Student: The target is a DUF2293 domain-containing protein from Hyphomicrobiales: MTTHKQRAIAKALTALLPAAPFADAEEIRRAATAPHMKHLPPTIALWLATIAYIRHTYTDYDSLRDEGYDKDSARHFTCDAINEKLAEWNATRYLDPNEREE

The starting antibody Fv is: VH: QVQLVQSGAEVKKPGASVKVSCKASGYTVTIPAIHWVRQAPGQGLEWMGRINIIIGKTKYAPRLQDRVTMTRDTSTSTVYMELSSLRSEDTAVYYCARGSVTRLLSIAYWGQGTTVTVSS VL: DVVMTQSPLSLPVTLGQPASISCKSSQSLQKSPRIYMLNWFQQRPGQSPRRLIYEASNRDSGVPDRFSGSGSGTDFTLKISRVEAEDVGVYYCMQSLQLPFTFGQGTRLEIK

This is the structural model for those sequences.
Amino acid sequence: MTTHKQRAIAKALTALLPAAPFADAEEIRRAATAPHMKHLPPTIALWLATIAYIRHTYTDYDSLRDEGYDKDSARHFTCDAINEKLAEWNATRYLDPNEREE
Amino acid sequence: QVQLVQSGAEVKKPGASVKVSCKASGYTVTIPAIHWVRQAPGQGLEWMGRINIIIGKTKYAPRLQDRVTMTRDTSTSTVYMELSSLRSEDTAVYYCARGSVTRLLSIAYWGQGTTVTVSS
Amino acid sequence: DVVMTQSPLSLPVTLGQPASISCKSSQSLQKSPRIYMLNWFQQRPGQSPRRLIYEASNRDSGVPDRFSGSGSGTDFTLKISRVEAEDVGVYYCMQSLQLPFTFGQGTRLEIK
Repeated sequence: MTTHKQRAIAKALTALLPAAPFADAEEIRRAATAPHMKHLPPTIALWLATIAYIRHTYTDYDSLRDEGYDKDSARHFTCDAINEKLAEWNATRYLDPNEREE
Repeated sequence: QVQLVQSGAEVKKPGASVKVSCKASGYTVTIPAIHWVRQAPGQGLEWMGRINIIIGKTKYAPRLQDRVTMTRDTSTSTVYMELSSLRSEDTAVYYCARGSVTRLLSIAYWGQGTTVTVSS
Repeated sequence: DVVMTQSPLSLPVTLGQPASISCKSSQSLQKSPRIYMLNWFQQRPGQSPRRLIYEASNRDSGVPDRFSGSGSGTDFTLKISRVEAEDVGVYYCMQSLQLPFTFGQGTRLEIK
């Protein structure tokens, strides 16, 4: 990933998640700069990385999937938890419970 | 917040069964799972099992799996815990409990408890 | 099963003084690099348990700031900075990393 794109992601992260703890912000930045993200616009890569990180770290999403919930159901049940974390971090964007992520 | 309201106290003889209900009331965030935890007089807390209200899947403590059955009625947001072949050591307060928005499959909020007394 | 061991089991404390309760697990409660699935509950006499702390250190809404949780791996601590009369009761730790969920034996906090 180019240095310009890495800087754009870091700048967008500060705008999106101004109160995220440093350790969480670093994990999200690293995920947004991963090789499989390199063809995405910076703001899209950051958003997808943010939601994935919160979902797997701060929610029961993985445990719901292990119990047999399908992907859409597990995402539905954890949407409020994701938005609570985003609010805690003073995020400027939130997950719409009626919007498909893919 | 959702409150968990349990059925009233029960007195049973050894060998009988007891069925305790737990109803979610109030404004509801969808609750995928309810746990049952019991507390014998003067004793600590023992996890009995969990029922997933939406998909009906149950998980029971190995010590109790032969005697405990959990069921649900999705239309009334009610779960039931049935314990069979009762013994005097089953005398306890039985609690239902549910998770929070952050951890839906954990234990955060508890019902008021249901006293079950098993005596000859 | 994960064994949870609390100490002390009985904790007489003078009003206004600090209190500390230890909880140790037989295996790591780590879910992710900074997340430990350890919970603290308070049970006042005659009442249902009330969650105080989740994920080792996060205070639930409405829990006074004199309560704090800390620890990592297998060793966790609940602290009360200045004990008040309403803090009388039994305190339990619980692991929620894997089923069956398991509790410590409880710590009875009493005022001297």

Tutor: Every structure and binding outcome here comes from computation, and none from experiment.

Student: With each chain numbered sequentially, the first step combines VH p.Arg50Asn and p.Leu105Lys. What happens?

Tutor: The modelled interface deteriorates sharply. Originally, VH Arg50 in CDR-H2 forms a salt bridge with target Glu67, while VH Leu105 in CDR-H3 rests against target Asp60, Ser63 and Leu64. The variant cannot be placed reliably. Removing a paired charge or putting lysine into a snug leucine site could each be responsible. The starting design remains the baseline.

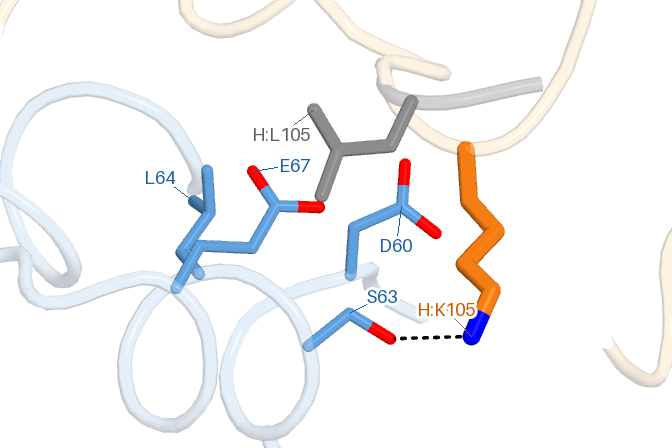
VH p.Leu105Lys, with the old side chain gray, the new one orange, and target Asp60, Ser63, Leu64 and Glu67 blue. Dashes in these pictures mark polar contacts in a single prediction; only those that persist from model to model count as bonds in the text.

Student: What about VH p.Thr102Tyr with p.Leu104Asp, both in CDR-H3?

Tutor: Predicted affinity decreases greatly, and both are dropped. VH Thr102 only grazes the target, but VH Leu104 lies against target Phe77 and hydrogen-bonds through its backbone to target Asp60. No dependable binding arrangement emerges afterward. Aspartate may be unwelcome between an aromatic ring and another acid, though the tyrosine could also contribute.

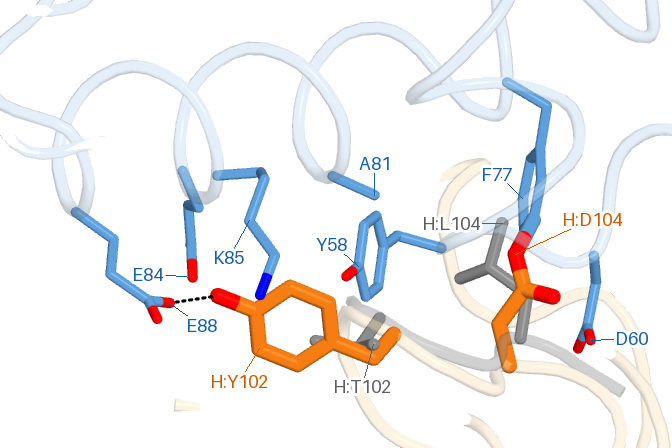
VH p.Thr102Tyr and p.Leu104Asp, with target residues including Asp60, Phe77 and Glu84.

Student: How does VL p.Ser32His in CDR-L1 fare?

Tutor: The modelled interface improves, making this the baseline. Serine scarcely reaches target Thr57. Histidine settles against it and adds a hydrogen bond to the backbone of target His56. Its larger, polar ring seems to supply both reach and a bonding partner for this helical patch.

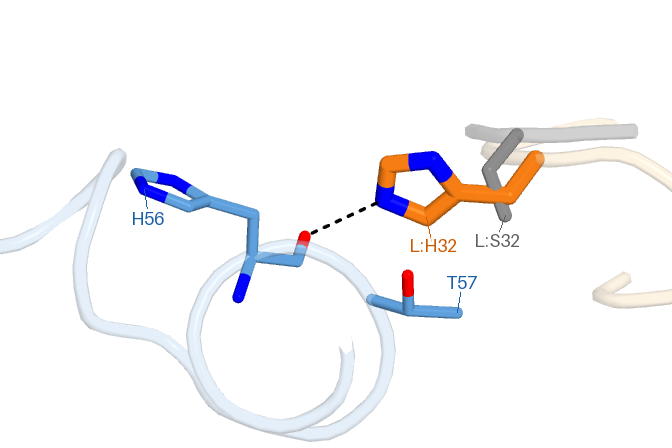
VL p.Ser32His beside target His56 and Thr57.

Student: And VH p.Val101Tyr in CDR-H3?

Tutor: Predicted affinity decreases, so valine stays. It fits against target Asp80, Ala81 and Glu84 along a helix, whereas tyrosine keeps Ala81 and Glu84 but loses Asp80. A compact side chain probably matches that surface better than a large ring.

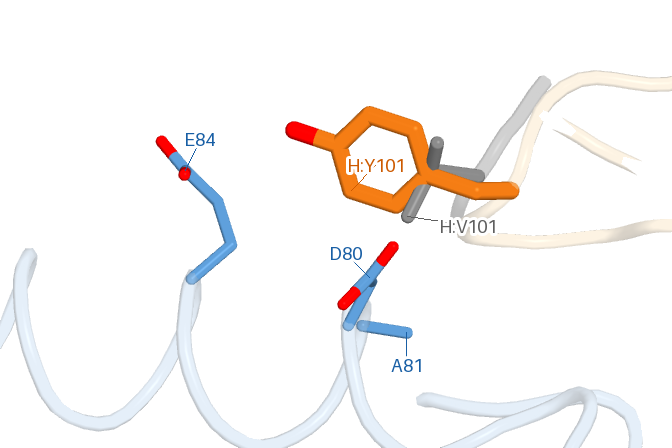
VH p.Val101Tyr with target Asp80, Ala81 and Glu84.

Student: What comes of pairing VH p.Thr30Trp and p.Pro32Lys in CDR-H1?

Tutor: The modelled interface deteriorates, and neither is kept. VH Thr30 sits against target Phe77, but tryptophan merely brushes target Asp80. Lysine takes up contact with Phe77, where proline only skimmed target Tyr69. Elsewhere, VL Ile35 gains target Thr57 and VH Val101 loses target Ala81. The fit appears to shift, though neither mutation can be singled out.

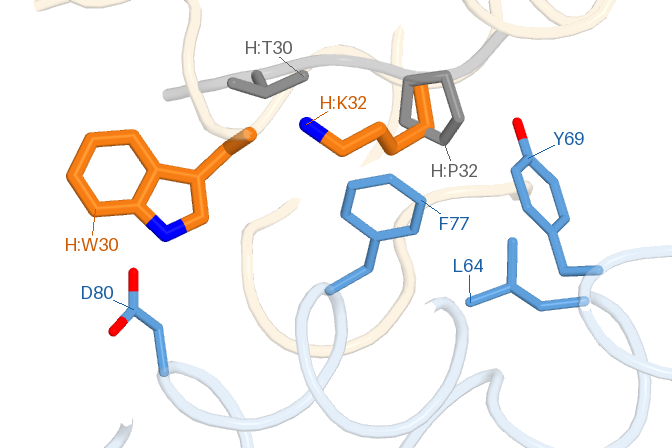
VH p.Thr30Trp and p.Pro32Lys with target Leu64, Tyr69, Phe77 and Asp80.

Student: How about VH p.Arg50Lys plus p.Ile54Lys in CDR-H2?

Tutor: Predicted affinity is about the same, so the baseline stands. VH Lys50 preserves the salt bridge to target Glu67. VH Lys54 still lies along target Tyr69 but exchanges isoleucine's contact with target Phe77 for a hydrogen bond to target Ser73. VH Pro32 also picks up target Leu64. The gains and losses may simply cancel.

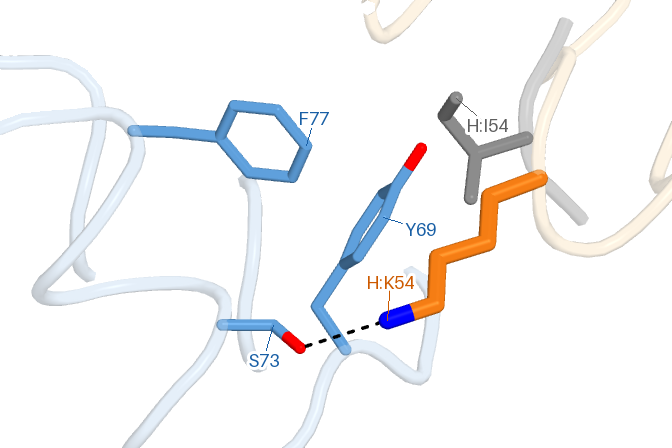
VH p.Ile54Lys with target Tyr69, Ser73 and Phe77.

Student: What does VL p.Glu55Arg in CDR-L2 do?

Tutor: The modelled interface deteriorates severely, and glutamate is retained. It has no lasting target contact, but arginine puts a positive charge near target Lys85. VH Thr30 loses target Phe77, and VH Val101 loses target Ala81 and Glu84, although VH Thr102 gains target Asp80 and Ala81. Repulsion plausibly disturbs the wider fit, so even a position without contacts can matter.

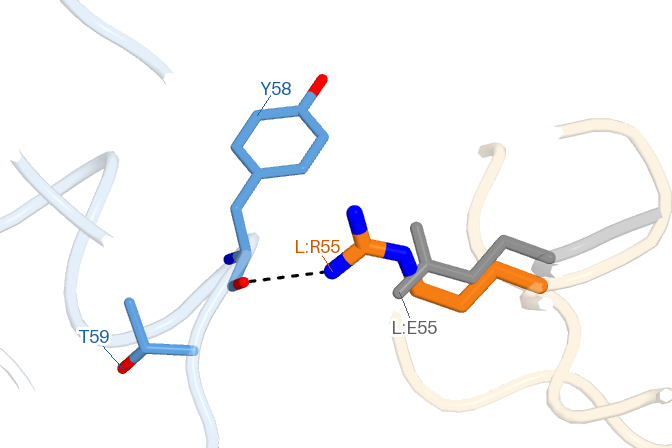
VL p.Glu55Arg with target Tyr58 and Thr59.

Student: And VH p.Ile55Asn together with p.Leu105Asn?

Tutor: There is a large decrease in predicted affinity, so both are discarded. In the baseline, VH Ile55 in CDR-H2 leans on target Glu67 and Tyr69, and VH Leu105 covers target Asp60, Ser63 and Leu64. The variant's placement is too uncertain to assign contacts. Polar amides likely replace this hydrophobic packing poorly, at either position or both.

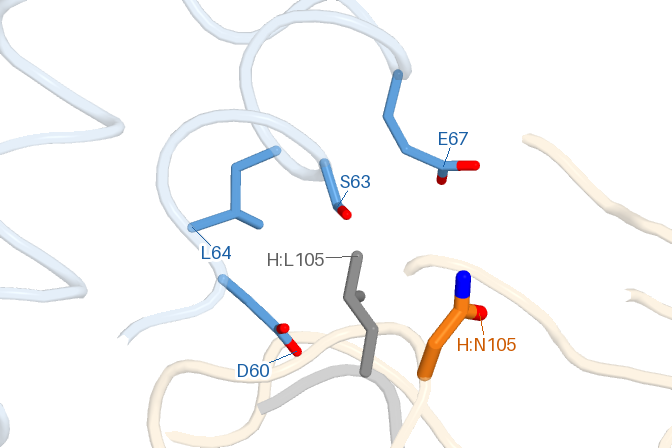
VH p.Leu105Asn, overlaid on the earlier design's pose, with target Asp60, Ser63, Leu64 and Glu67.

Student: Back in CDR-L1, what follows from VL p.His32Leu?

Tutor: Predicted affinity decreases, and histidine stays. Leucine still meets target Thr57, but its side chain cannot hydrogen-bond to the backbone of target His56. Together with the serine comparison, this suggests that the position benefits from a polar group that reaches that backbone, beyond bulk alone.

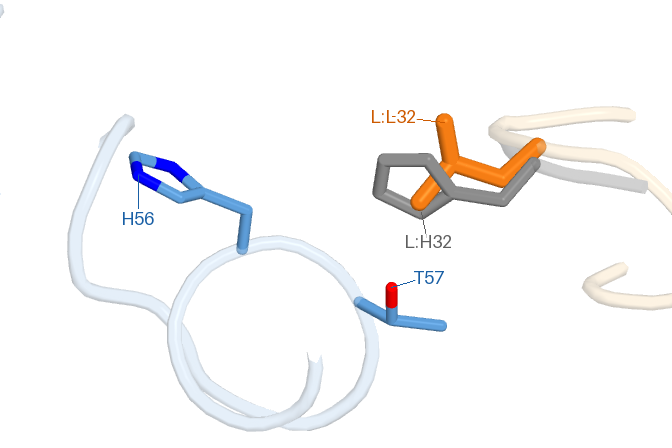
VL p.His32Leu beside target His56 and Thr57.

Student: What if VL p.His32Ala comes with p.Ile35Val in the same loop?

Tutor: The modelled interface deteriorates markedly, so the pair is rejected. Alanine loses the bond to target His56 and hardly meets Thr57, while valine keeps isoleucine's contact with target Tyr58. VH Thr30 loses target Phe77, target Ala81 and Glu84 pass from VH Val101 to VH Thr102, and VH Lys57 settles against target Glu67. Losing histidine is a plausible cause, but this step does not isolate it.

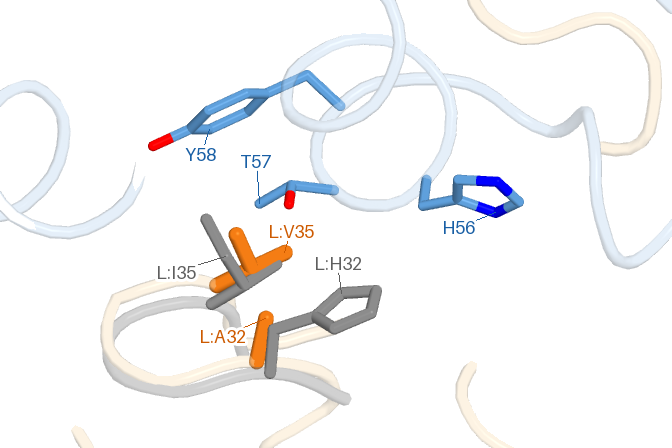
VL p.His32Ala and p.Ile35Val with target His56, Thr57 and Tyr58.

Student: What is the result of VH p.Thr102Arg?

Tutor: Predicted affinity increases, and this becomes the baseline. Threonine makes only glancing contacts, whereas arginine extends along target Glu84 and forms salt bridges with Glu84 and Glu88. These acids lie about a helical turn apart, within reach of a long, positive side chain. Target Lys85 is also close, but the attraction apparently outweighs that repulsion.

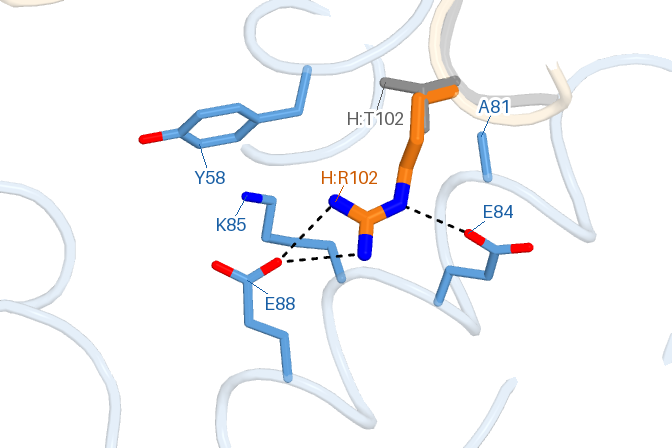
VH p.Thr102Arg with target Tyr58, Ala81, Glu84, Lys85 and Glu88.

Student: How does VH p.Val29Ser in CDR-H1 turn out?

Tutor: The modelled interface is essentially unchanged, and valine stays. Neither side chain holds a persistent contact with the target, which probably explains why a small polar residue can replace a hydrophobic one here.

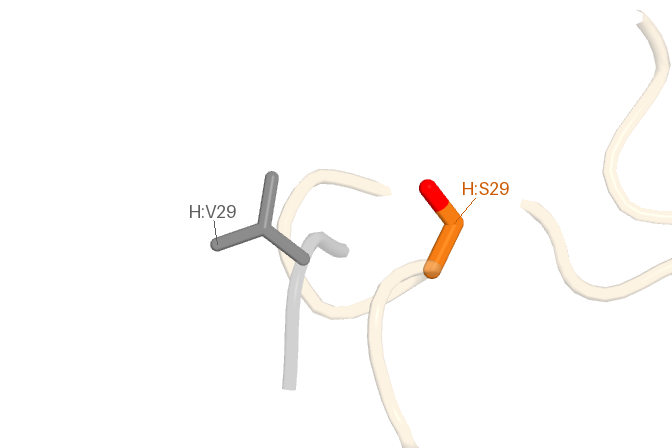
VH p.Val29Ser, with the old binder overlaid on the new pose and no target residue near enough to draw.

Student: And VH p.Leu104Lys?

Tutor: Predicted affinity holds roughly steady, so leucine remains. The backbone hydrogen bond to target Asp60 survives. Lysine gives up the packing against target Phe77, instead hydrogen-bonding to its backbone and forming a salt bridge with target Asp80. This looks like an even trade. That nearby acid might also help explain the earlier result with aspartate here.

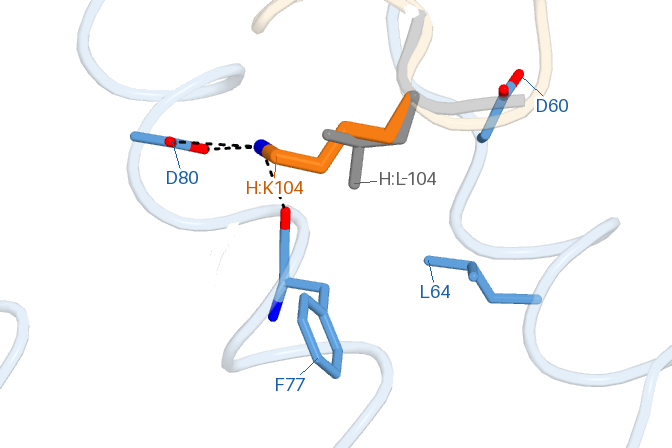
VH p.Leu104Lys with target Asp60, Leu64, Phe77 and Asp80.

Student: What about VH p.Lys57Arg in CDR-H2?

Tutor: There is no appreciable change in predicted affinity, and lysine is kept. In this baseline it only brushes target Glu67, while arginine lies against that residue and hydrogen-bonds to its backbone. The contacts alone do not explain why the closer association brings no benefit.

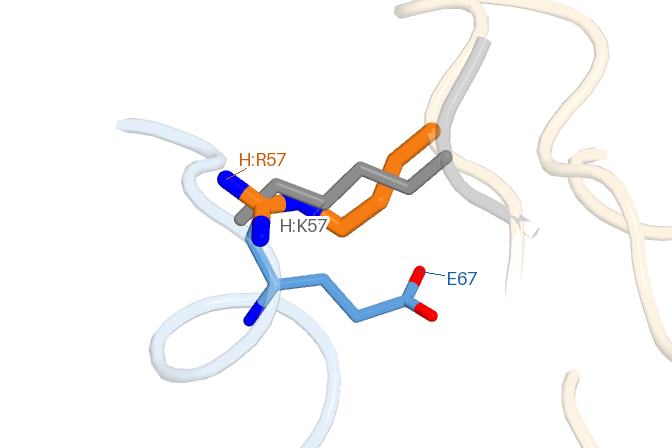
VH p.Lys57Arg beside target Glu67.

Student: What happens with VH p.Val29Ile and p.Thr30Asn?

Tutor: The modelled interface stays much as it is, and so does the baseline. VH position 29 again has no stable target contact. VH Thr30 only skims target Phe77 in this baseline, and asparagine does likewise. These modest mutations seem to have little to gain or lose.

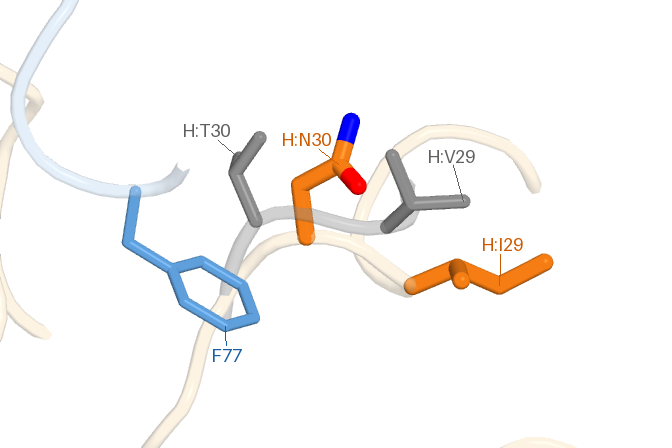
VH p.Val29Ile and p.Thr30Asn with target Phe77.

Student: How does VH p.Asn52Asp fare alongside VL p.Ile35Val?

Tutor: The modelled interface improves, and both enter the baseline. In CDR-H2, aspartate keeps asparagine's hydrogen bond and packing with target Tyr69, but loses the bond to target Glu67 and puts a like charge near it. VL Val35 retains target Tyr58 while giving up Thr57. These contacts do not account for the gain, and neither mutation can be credited alone.

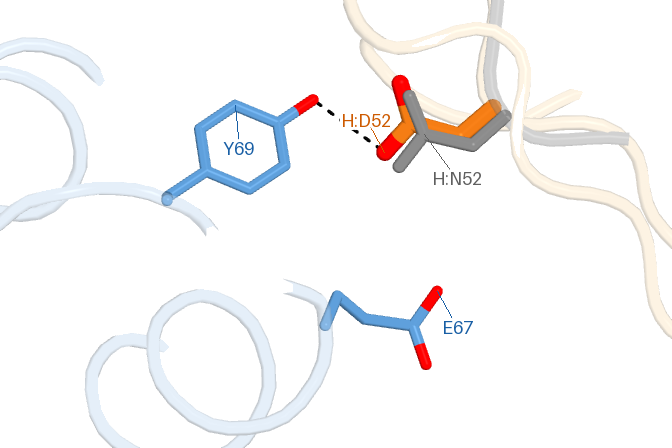
VH p.Asn52Asp with target Glu67 and Tyr69.

Student: Which design is best overall?

Tutor: The one carrying VH p.Asn52Asp and p.Thr102Arg with VL p.Ser32His and p.Ile35Val. Its predicted affinity is far above the starting design's, and its interface is modelled with confidence. Its sequence is: VH: QVQLVQSGAEVKKPGASVKVSCKASGYTVTIPAIHWVRQAPGQGLEWMGRIDIIIGKTKYAPRLQDRVTMTRDTSTSTVYMELSSLRSEDTAVYYCARGSVRRLLSIAYWGQGTTVTVSS VL: DVVMTQSPLSLPVTLGQPASISCKSSQSLQKHPRVYMLNWFQQRPGQSPRRLIYEASNRDSGVPDRFSGSGSGTDFTLKISRVEAEDVGVYYCMQSLQLPFTFGQGTRLEIK

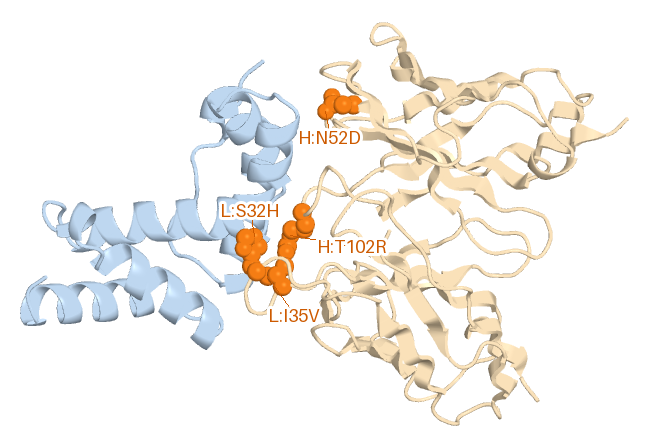
The whole final complex, with the target pale blue, the binder pale orange and side chains that differ from the start as orange spheres.

Student: So what does this target want from a binder?

Tutor: The predictions favor positive side chains facing its acids. VH Arg102 pairs with target Glu84 and Glu88, and VH Arg50 with target Glu67, where lysine also makes the bridge. VH Arg103 pairs with target Asp60 and VL Arg34 with target Asp24, though no step varies those arginines.

They also favor close hydrophobic packing: compact VH Val101 over target Ala81, VH Leu105 against target Leu64, and VH Ile54 and Ile55 around target Tyr69. The backbone at VH positions 104 and 105 bonds to target Asp60, with either leucine or lysine accepted at 104. At VL position 32, histidine is preferred, apparently because it both meets target Thr57 and bonds to the target His56 backbone. VH Asp52 and VL Val35, against target Tyr69 and Tyr58 respectively, are supported only as a pair.

The predictions disfavor arginine at VL position 55 near target Lys85, tyrosine at VH position 101, and giving up VL His32. More tentatively, because the evidence comes from paired mutations, they argue against aspartate at VH position 104, polar or charged replacements for VH Leu105, and larger side chains at VH positions 30 and 32 together.